# Designing a nanobody against a Tim44 domain-containing protein

The target is a Tim44 domain-containing protein from Paraburkholderia.

Target sequence: APSQPLGLDQAELVTSAKTMFMRLQRAWDANEQGDLFELTTPEMFAQLKRDLEGRGSQPSRTEVPQLDAEVLGVESTADETFVSVRFYGQMREDDAPTAQPFQEVWNIVRSAHTGDTWRLAGIQQLDR

Starting nanobody, numbered sequentially rather than by an antibody scheme: DVQLVESGGGLVQPGGSLRLSCAASGDTSRILIMGWYRQAPGKQRELVATITSGGGTDYADSVKGRFTISRDNAKNTVYLQMNSLRPEDTAVYYCNALKLKRYHYFEDYWGQGTLVTVSS

Backbone model:
Amino acid sequence: APSQPLGLDQAELVTSAKTMFMRLQRAWDANEQGDLFELTTPEMFAQLKRDLEGRGSQPSRTEVPQLDAEVLGVESTADETFVSVRFYGQMREDDAPTAQPFQEVWNIVRSAHTGDTWRLAGIQQLDR
Amino acid sequence: DVQLVESGGGLVQPGGSLRLSCAASGDTSRILIMGWYRQAPGKQRELVATITSGGGTDYADSVKGRFTISRDNAKNTVYLQMNSLRPEDTAVYYCNALKLKRYHYFEDYWGQGTLVTVSS
């Protein structure tokens, strides 16, 4: 039987999620609020904007020498698709001398009405 | 909404083994990650191991190679096999579940903890 599940949809989701992760890190580091607005839901953008205001105007630097992603679930309604993604790997922030392991879960959403744009809707960092 | 019950803790000598269990009940839909944390007296709670709904695992460096997390989906139960135990593993071990609530909201659920004492 030829009905073995293909990994292409998950592989495409993983690739898109990793691209989104890096775009958000760069926008956050550079304080690019227009990019942050485009990459996030309105509620998430409001939270990030408050966090950026607390950081001040100084840019930050994030390097991610290793980034992996695992799709944890996909849920769809008539209007939206939600994907929960676990990101993990190695991350070095600002002046840290070495990369440290990290793990976090993102919930991302794509509206059927706005085409193929994914937006960050929620984030949970796991203690490492 | 989710209840987590740990079992399997106890007193063991250095080099010994224990297996912890965490049974989840209630509305277990949309649990994304389950894991074990531990807290020794006077210390902050730390992550020990996680297992995702897809089977991916992660371990703290201090337990890697000695501890194995696994799950039985039919029983909604997660296990922590702890081998080669050391006195520094002495702690209360807590089961945790990260659940996706409505849309983008996450919520943690915690068990009551089970004490592991490693002492000669």

All structures and outcomes here are computed predictions, and none is an experimental measurement.

## Trial 1: Leu32→Phe

The binder's CDR1 mutation Leu32→Phe ranks worse than the starting design, which serves as the reference, meaning the best design so far. Leu32 rests against target Leu72 and Ser84. Phenylalanine keeps both contacts and reaches target Gly73, but binder Ser53 loses its hydrogen bond to the Leu72 backbone. The larger ring may gain its contact at the cost of displacing neighboring CDR2.

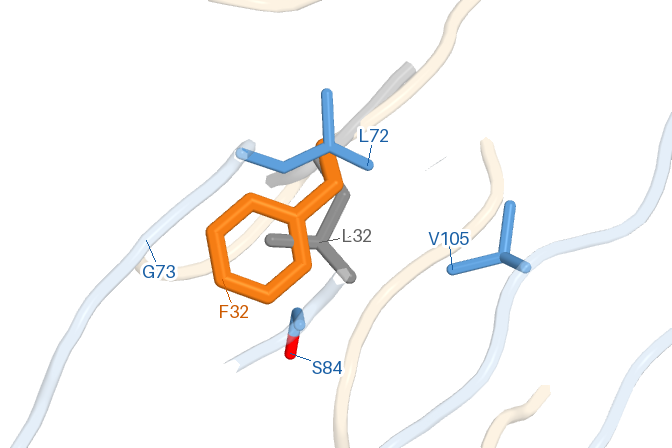
Binder Leu32→Phe, with the old side chain gray, the new one orange, and target Leu72, Gly73, Ser84 and Val105 blue. Each close-up shows one of several predicted models, with close polar atoms joined by dashes; only those that persist from model to model count as bonds in the text.

## Trial 2: Arg30→Lys and Phe106→Ser

With binder Arg30→Lys in CDR1 and Phe106→Ser in CDR3, predicted affinity falls sharply, and no reliable pose emerges. In the reference, Arg30 forms a salt bridge with target Glu75, while Phe106 lies across target strand residues Val105, Asn107 and Gly122 through Gln124. Lysine preserves the charge, whereas serine gives up a broad nonpolar face. That makes the lost ring the likelier cause, though neither mutation is isolated.

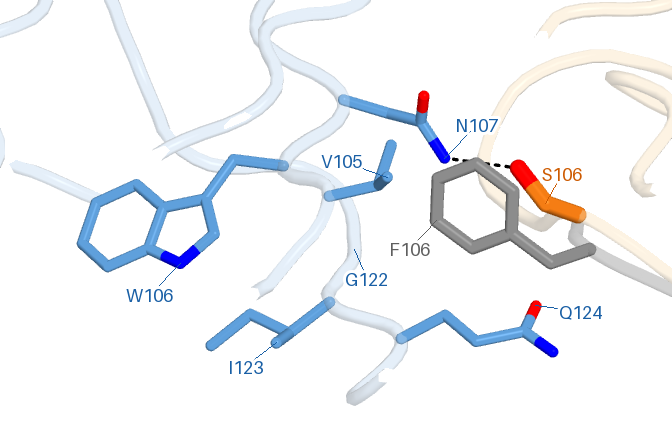
Binder Phe106→Ser beside target Val105 through Asn107 and Gly122 through Gln124.

## Trial 3: Leu32→Val and Leu100→Phe

Pairing Leu32→Val with Leu100→Phe in the binder is computed to be highly unfavorable. Leu32 normally meets target Leu72 and Ser84, and Leu100, in CDR3, only grazes target Ser84 and Asn107. Valine shortens the reach of one side chain while phenylalanine adds bulk to the other. The variant cannot be placed with confidence, so its contacts cannot tell us which matters.

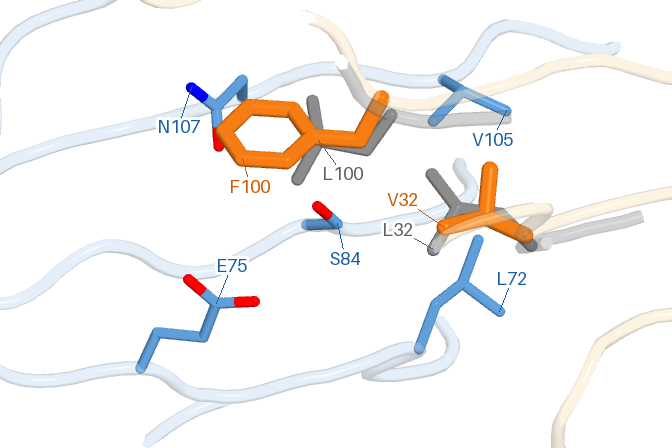
Binder Leu32→Val and Leu100→Phe among target Leu72, Glu75, Ser84, Val105 and Asn107.

## Trial 4: Asp58→Tyr and Tyr59→Trp

The binder's CDR2 mutations Asp58→Tyr and Tyr59→Trp are predicted to destabilize the complex greatly. Asp58 hydrogen-bonds to target Gln103 in the reference, and Tyr59 has no consistent partner on the target. Enlarging adjacent side chains could crowd this region as well as remove that bond, but the variant has no dependable pose in which to check.

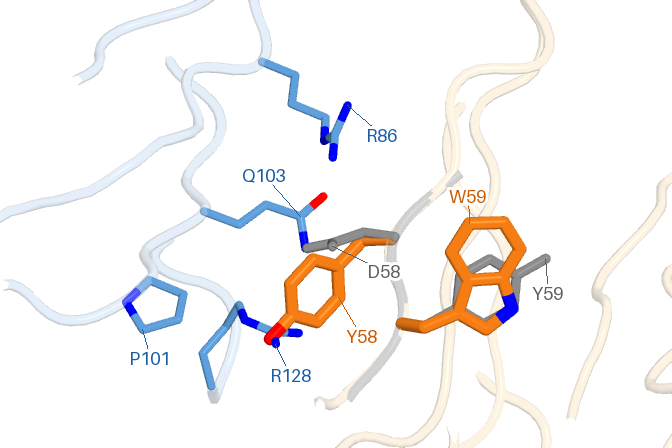
Binder Asp58→Tyr and Tyr59→Trp, overlaid on the reference pose, with target Arg86, Pro101, Gln103 and Arg128.

## Trial 5: Tyr103→Gln

With Tyr103→Gln in the binder's CDR3, predicted affinity rises. The tyrosine leans on target Phe82, and its backbone hydrogen-bonds to target Asn107. Glutamine makes no lasting contact. Binder Leu32 also parts from target Ser84, and binder His104 from target Ala121. These losses do not explain the gain, but they show that the aromatic ring is dispensable in the model. This variant becomes the reference.

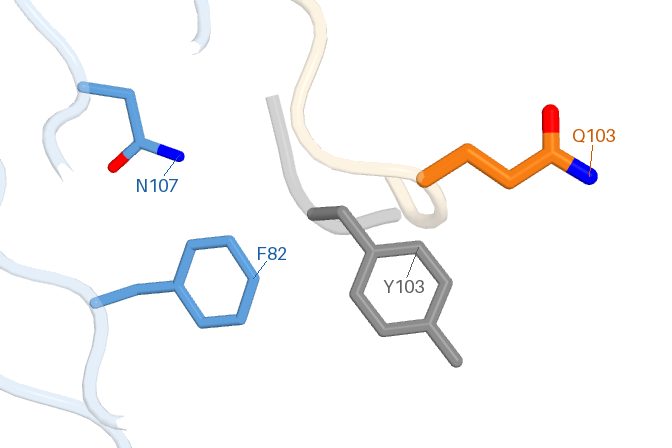
Binder Tyr103→Gln near target Phe82 and Asn107.

## Trial 6: Tyr59→His

Binder Tyr59→His leaves predicted affinity essentially unchanged. Tyr59 now brushes target Arg128, whereas the smaller histidine has no regular partner, and binder Leu32 regains contact with target Ser84. Position 59 appears peripheral enough to accept either ring. The reference keeps its tyrosine.

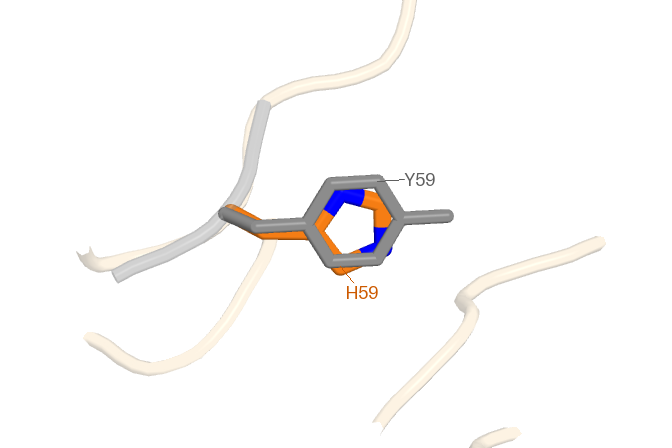
Binder Tyr59→His, with no target residue near enough to draw.

## Trial 7: Leu98→Arg and Phe106→Trp

A binder carrying Leu98→Arg and Phe106→Trp, both in CDR3, ranks far worse and finds no convincing placement. In the reference, Leu98 touches target Val105 and Gln124, and Phe106 covers target Val105 through Asn107 and Gly122 through Gln124. Arginine brings a charge to this shared patch, and tryptophan a larger ring. Either could spoil a close fit.

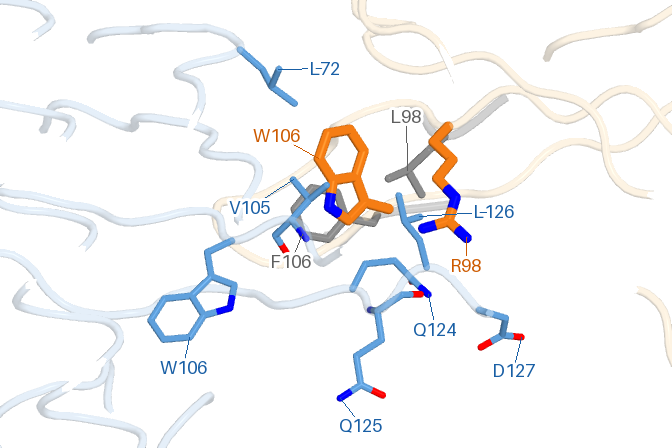
Binder Leu98→Arg and Phe106→Trp, superimposed on the reference pose, near target Val105, Trp106 and Gln124 through Asp127.

## Trial 8: Leu98→Asp

On its own, binder Leu98→Asp makes predicted affinity decrease steeply, and the pose becomes uncertain. Aspartate is not much smaller than leucine, but it is charged and costly to remove from water. The site between target Val105 and Gln124 probably needs a nonpolar occupant, a reading that also fits the arginine variant in trial 7.

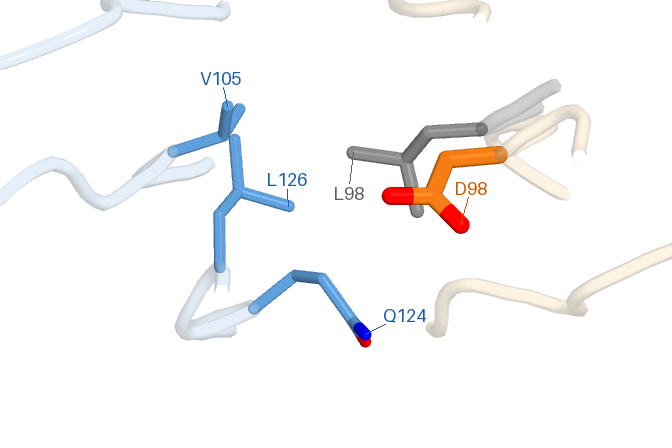
Binder Leu98→Asp with target Val105, Gln124 and Leu126.

## Trial 9: Arg30→Ile and Leu100→Val

Together, binder Arg30→Ile and Leu100→Val are computed to be strongly unfavorable. The salt bridge from Arg30 to target Glu75 gives way to a glancing contact from isoleucine. Valine at 100 stays in marginal contact with target Ser84 and Asn107 but no longer reaches Glu75. Binder Leu32 and His104 recover their packing against target Ser84 and Ala121, respectively, without rescuing the design. The lost charge pair is the most plausible cause, although valine may contribute.

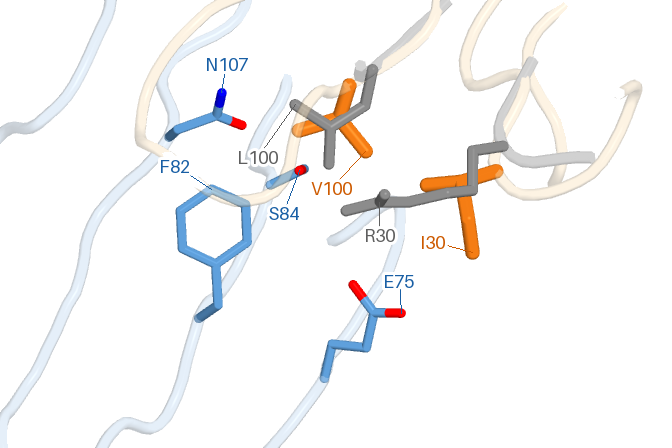
Binder Arg30→Ile and Leu100→Val alongside target Glu75, Phe82, Ser84 and Asn107.

## Trial 10: Asp58→Arg and Leu98→Ile

When the binder takes Asp58→Arg and Leu98→Ile, predicted affinity decreases. Asp58 forms a salt bridge with target Arg128 in the current reference. Arginine instead lies along target Pro101 and Gln103 and hydrogen-bonds to the backbone of target Phe102. Isoleucine at 98 keeps target Gln124 but trades Val105 for Leu126, whose backbone gains a hydrogen bond from binder Tyr37. The charge reversal near Arg128, or the altered branching at 98, may outweigh these new contacts.

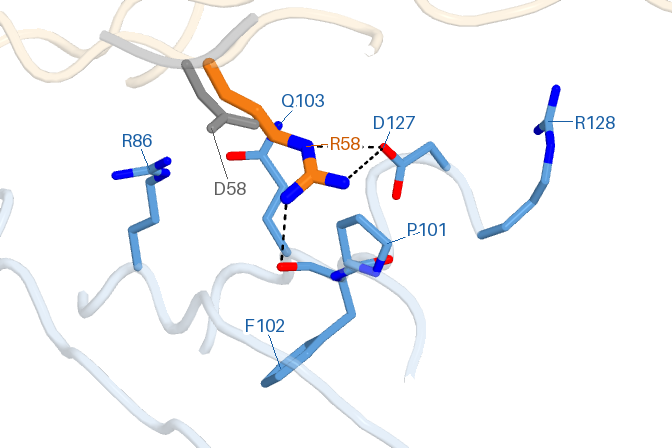
Binder Asp58→Arg amid target Arg86, Pro101, Phe102, Gln103 and Arg128.

## Trial 11: Phe106→Leu

Binder Phe106→Leu is predicted to destabilize the complex. Leucine still reaches target Val105, Asn107 and Ile123, but loses Trp106, Gly122 and Gln124. Since both side chains are hydrophobic, shape is the likely difference: a flat ring can span neighboring strands that a branched chain covers only in part.

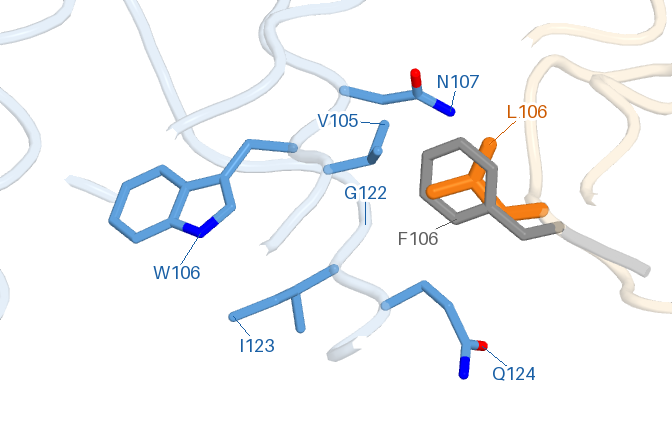
Binder Phe106→Leu against target Val105 through Asn107 and Gly122 through Gln124.

## Trial 12: Leu98→Arg and Phe106→Tyr

Combining Leu98→Arg with Phe106→Tyr gives a binder that ranks far worse. No trustworthy pose replaces the original packing around target Val105 and Gln124. Tyrosine adds only a hydroxyl to the ring, and every variant with a charge at 98 has fared badly, so suspicion falls on arginine. Neither tyrosine nor tryptophan at 106 has been tested apart from it.

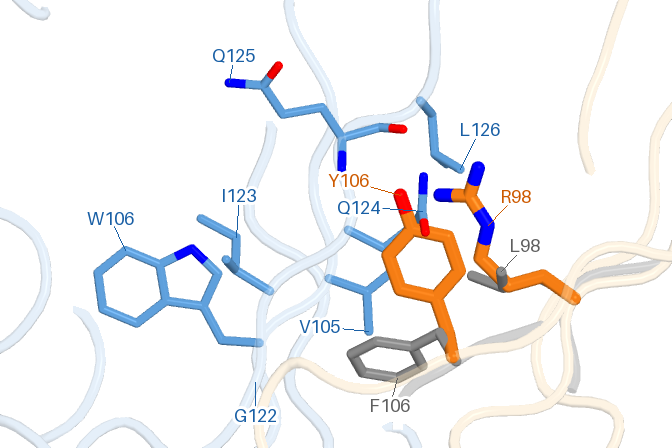
Binder Leu98→Arg and Phe106→Tyr, placed on the reference pose, by target Val105, Trp106 and Gly122 through Leu126.

## Trial 13: Thr50→Ala

After Thr50→Ala in the binder's CDR2, predicted affinity falls by a wide margin. Threonine hydrogen-bonds to target Gln103, while alanine, lacking a hydroxyl, makes no persistent contact. A new hydrogen bond from the binder's Gly56 backbone to target Glu70 does not compensate, nor does binder His104 settling against target Ala121. The missing bond may matter, but threonine's branched side chain could also help hold CDR2 in shape.

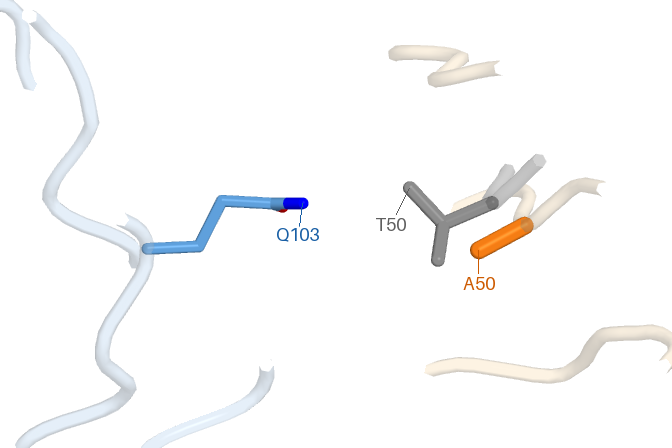
Binder Thr50→Ala next to target Gln103.

## Trial 14: Ser53→Asn and Gly56→Ser

The binder's CDR2 mutations Ser53→Asn and Gly56→Ser are predicted to stabilize the complex. Asn53 preserves serine's hydrogen bond to the backbone of target Leu72. Ser56 hydrogen-bonds to target Glu70, which glycine scarcely reaches. Elsewhere, binder Asp58 gains a salt bridge with target Arg86, and the backbone of binder His104 bonds to target Asn107. A hydroxyl suits a carboxylate partner, but this trial cannot divide the credit. Both mutations enter the reference.

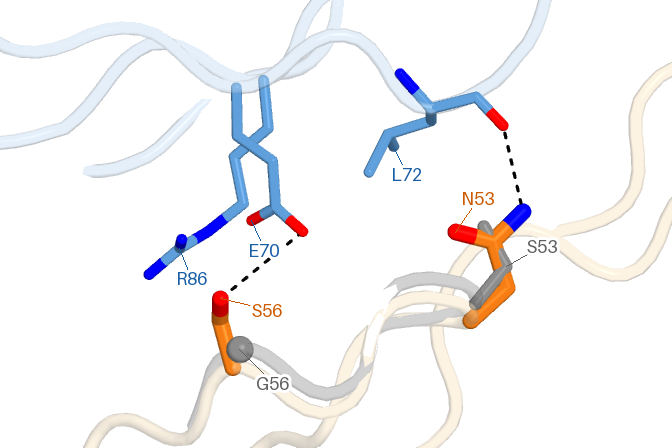
Binder Ser53→Asn and Gly56→Ser with target Glu70, Leu72 and Arg86.

## Trial 15: Arg30→Met and Leu32→Ser

With Arg30→Met and Leu32→Ser in the binder's CDR1, predicted affinity decreases greatly, and the binding geometry is left unresolved. Methionine is long like arginine but cannot replace its salt bridge to target Glu75. Serine offers little of the nonpolar surface that Leu32 presents to target Leu72. Either loss, or both, could be responsible.

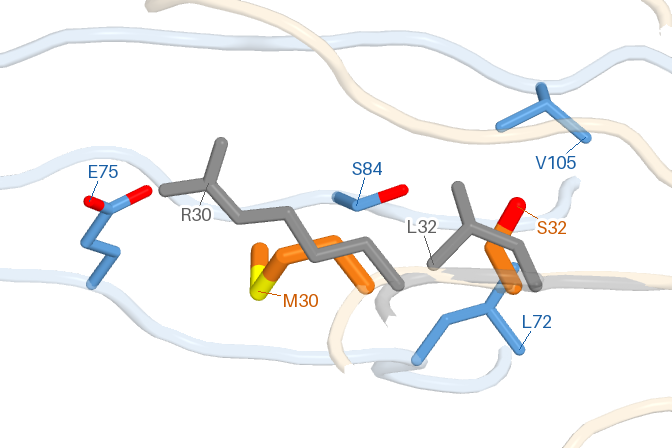
Binder Arg30→Met and Leu32→Ser near target Leu72, Glu75, Ser84 and Val105.

## Trial 16: Ser56→Ala

Binder Ser56→Ala ranks about level with the reference. The hydrogen bond to target Glu70 disappears, leaving alanine in faint contact with target Glu70 and Arg86, while binder Asp58 gains a hydrogen bond to target Gln103. The hydroxyl therefore seems unnecessary for the gain in trial 14, which may instead come from Asn53 or from replacing a flexible glycine. The reference retains Ser56.

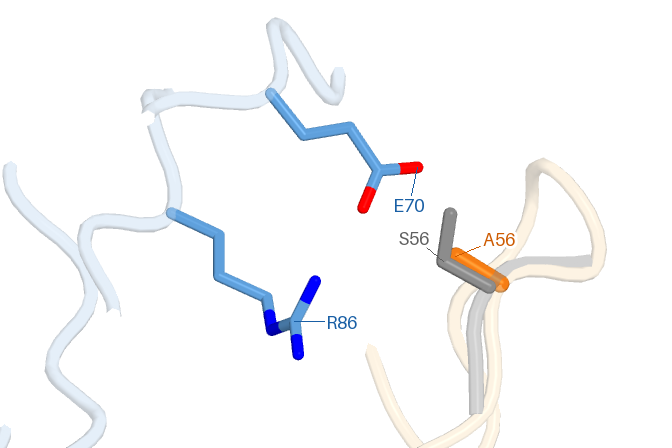
Binder Ser56→Ala beside target Glu70 and Arg86.

## Trial 17: Gln103→Gly and Asp108→Tyr

In the binder's CDR3, Gln103→Gly with Asp108→Tyr is computed to be favorable. Position 103 has no sustained target contact before or after. Asp108 merely skims target Gln124, whereas tyrosine packs against it. Binder Leu32 and Leu100 gain packing with target Ser84 and Asn107, respectively, and the binder's framework Tyr37 hydrogen-bonds to target Asp127.

In exchange, binder Thr50 loses its hydrogen bond to target Gln103, and binder Asp58 loses both its packing there and its salt bridge with target Arg86. The broader surface of tyrosine may help, and glycine may let the loop adjust, but their effects are not separated. Both are carried forward.

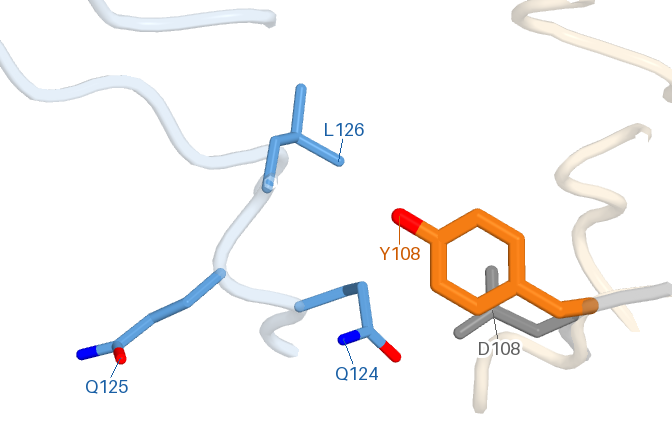
Binder Asp108→Tyr with target Gln124, Gln125 and Leu126.

## Trial 18: Leu32→Phe and Ile33→Asp

Introducing Leu32→Phe and Ile33→Asp into the binder's CDR1 is predicted to destabilize the complex severely, with no well-defined pose remaining. In the reference, Leu32 contacts target Leu72 and Ser84, and Ile33 sits against target Leu72 and Leu126. Phenylalanine alone is unfavorable in trial 1, and a carboxylate facing these leucines plausibly adds a further penalty. Neither mutation is kept.

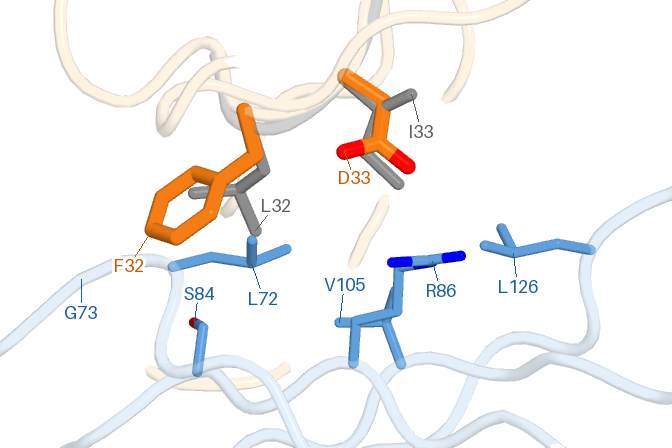
Binder Leu32→Phe and Ile33→Asp, overlaid on the reference pose, among target Leu72, Gly73, Ser84, Arg86, Val105 and Leu126.

## The resulting design

The best design comes from trial 17. Relative to the start, it carries Ser53→Asn, Gly56→Ser, Tyr103→Gly (by way of glutamine) and Asp108→Tyr. It ranks far better than the starting nanobody, and its interface is predicted with confidence.

Final sequence: DVQLVESGGGLVQPGGSLRLSCAASGDTSRILIMGWYRQAPGKQRELVATITNGGSTDYADSVKGRFTISRDNAKNTVYLQMNSLRPEDTAVYYCNALKLKRGHYFEYYWGQGTLVTVSS

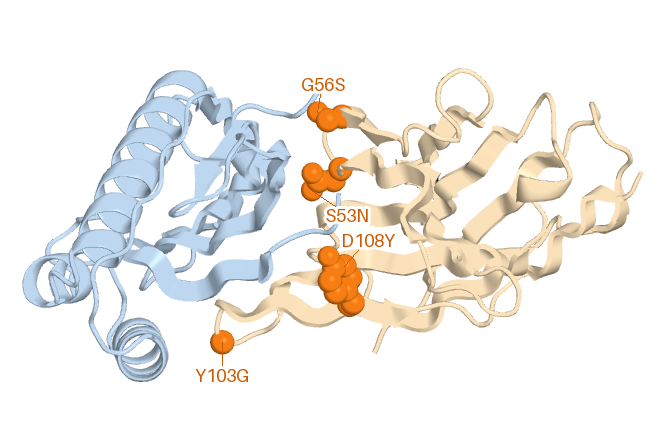
The whole final complex, with the target pale blue, the binder pale orange and side chains that differ from the start as orange spheres.

## What this target wants from a binder

The predictions favor well-fitted nonpolar side chains over the target's strands. Single mutations give the clearest support to binder Phe106, whose ring spans target Val105 through Asn107 and Gly122 through Gln124, and to an uncharged Leu98 beside target Gln124. Binder Leu32 and Ile33 cover target Leu72, and Tyr108 adds packing at target Gln124, though positions 33 and 108 are tested only in pairs. In the final model, binder Leu100 and His104 extend the interface over target Phe82 and Asn107.

Around this core, the predictions favor polar partners: binder Arg30 for target Glu75, binder Thr52 for target Glu70, binder Asn53 for the target's Leu72 backbone, and binder Tyr37 for target Asp127. Threonine is strongly preferred to alanine at binder position 50, even though the best design lacks its hydrogen bond. There is more freedom at binder 56 (serine or alanine) and 59 (tyrosine or histidine), and binder 103 needs no ring.

The modelled results argue against placing a charge at binder 98 and probably 33, shrinking Phe106, putting phenylalanine at 32 and, less certainly, removing the positive charge at 30. They also warn against judging a mutation by added contacts alone, since several variants gain contacts while their predicted affinity falls.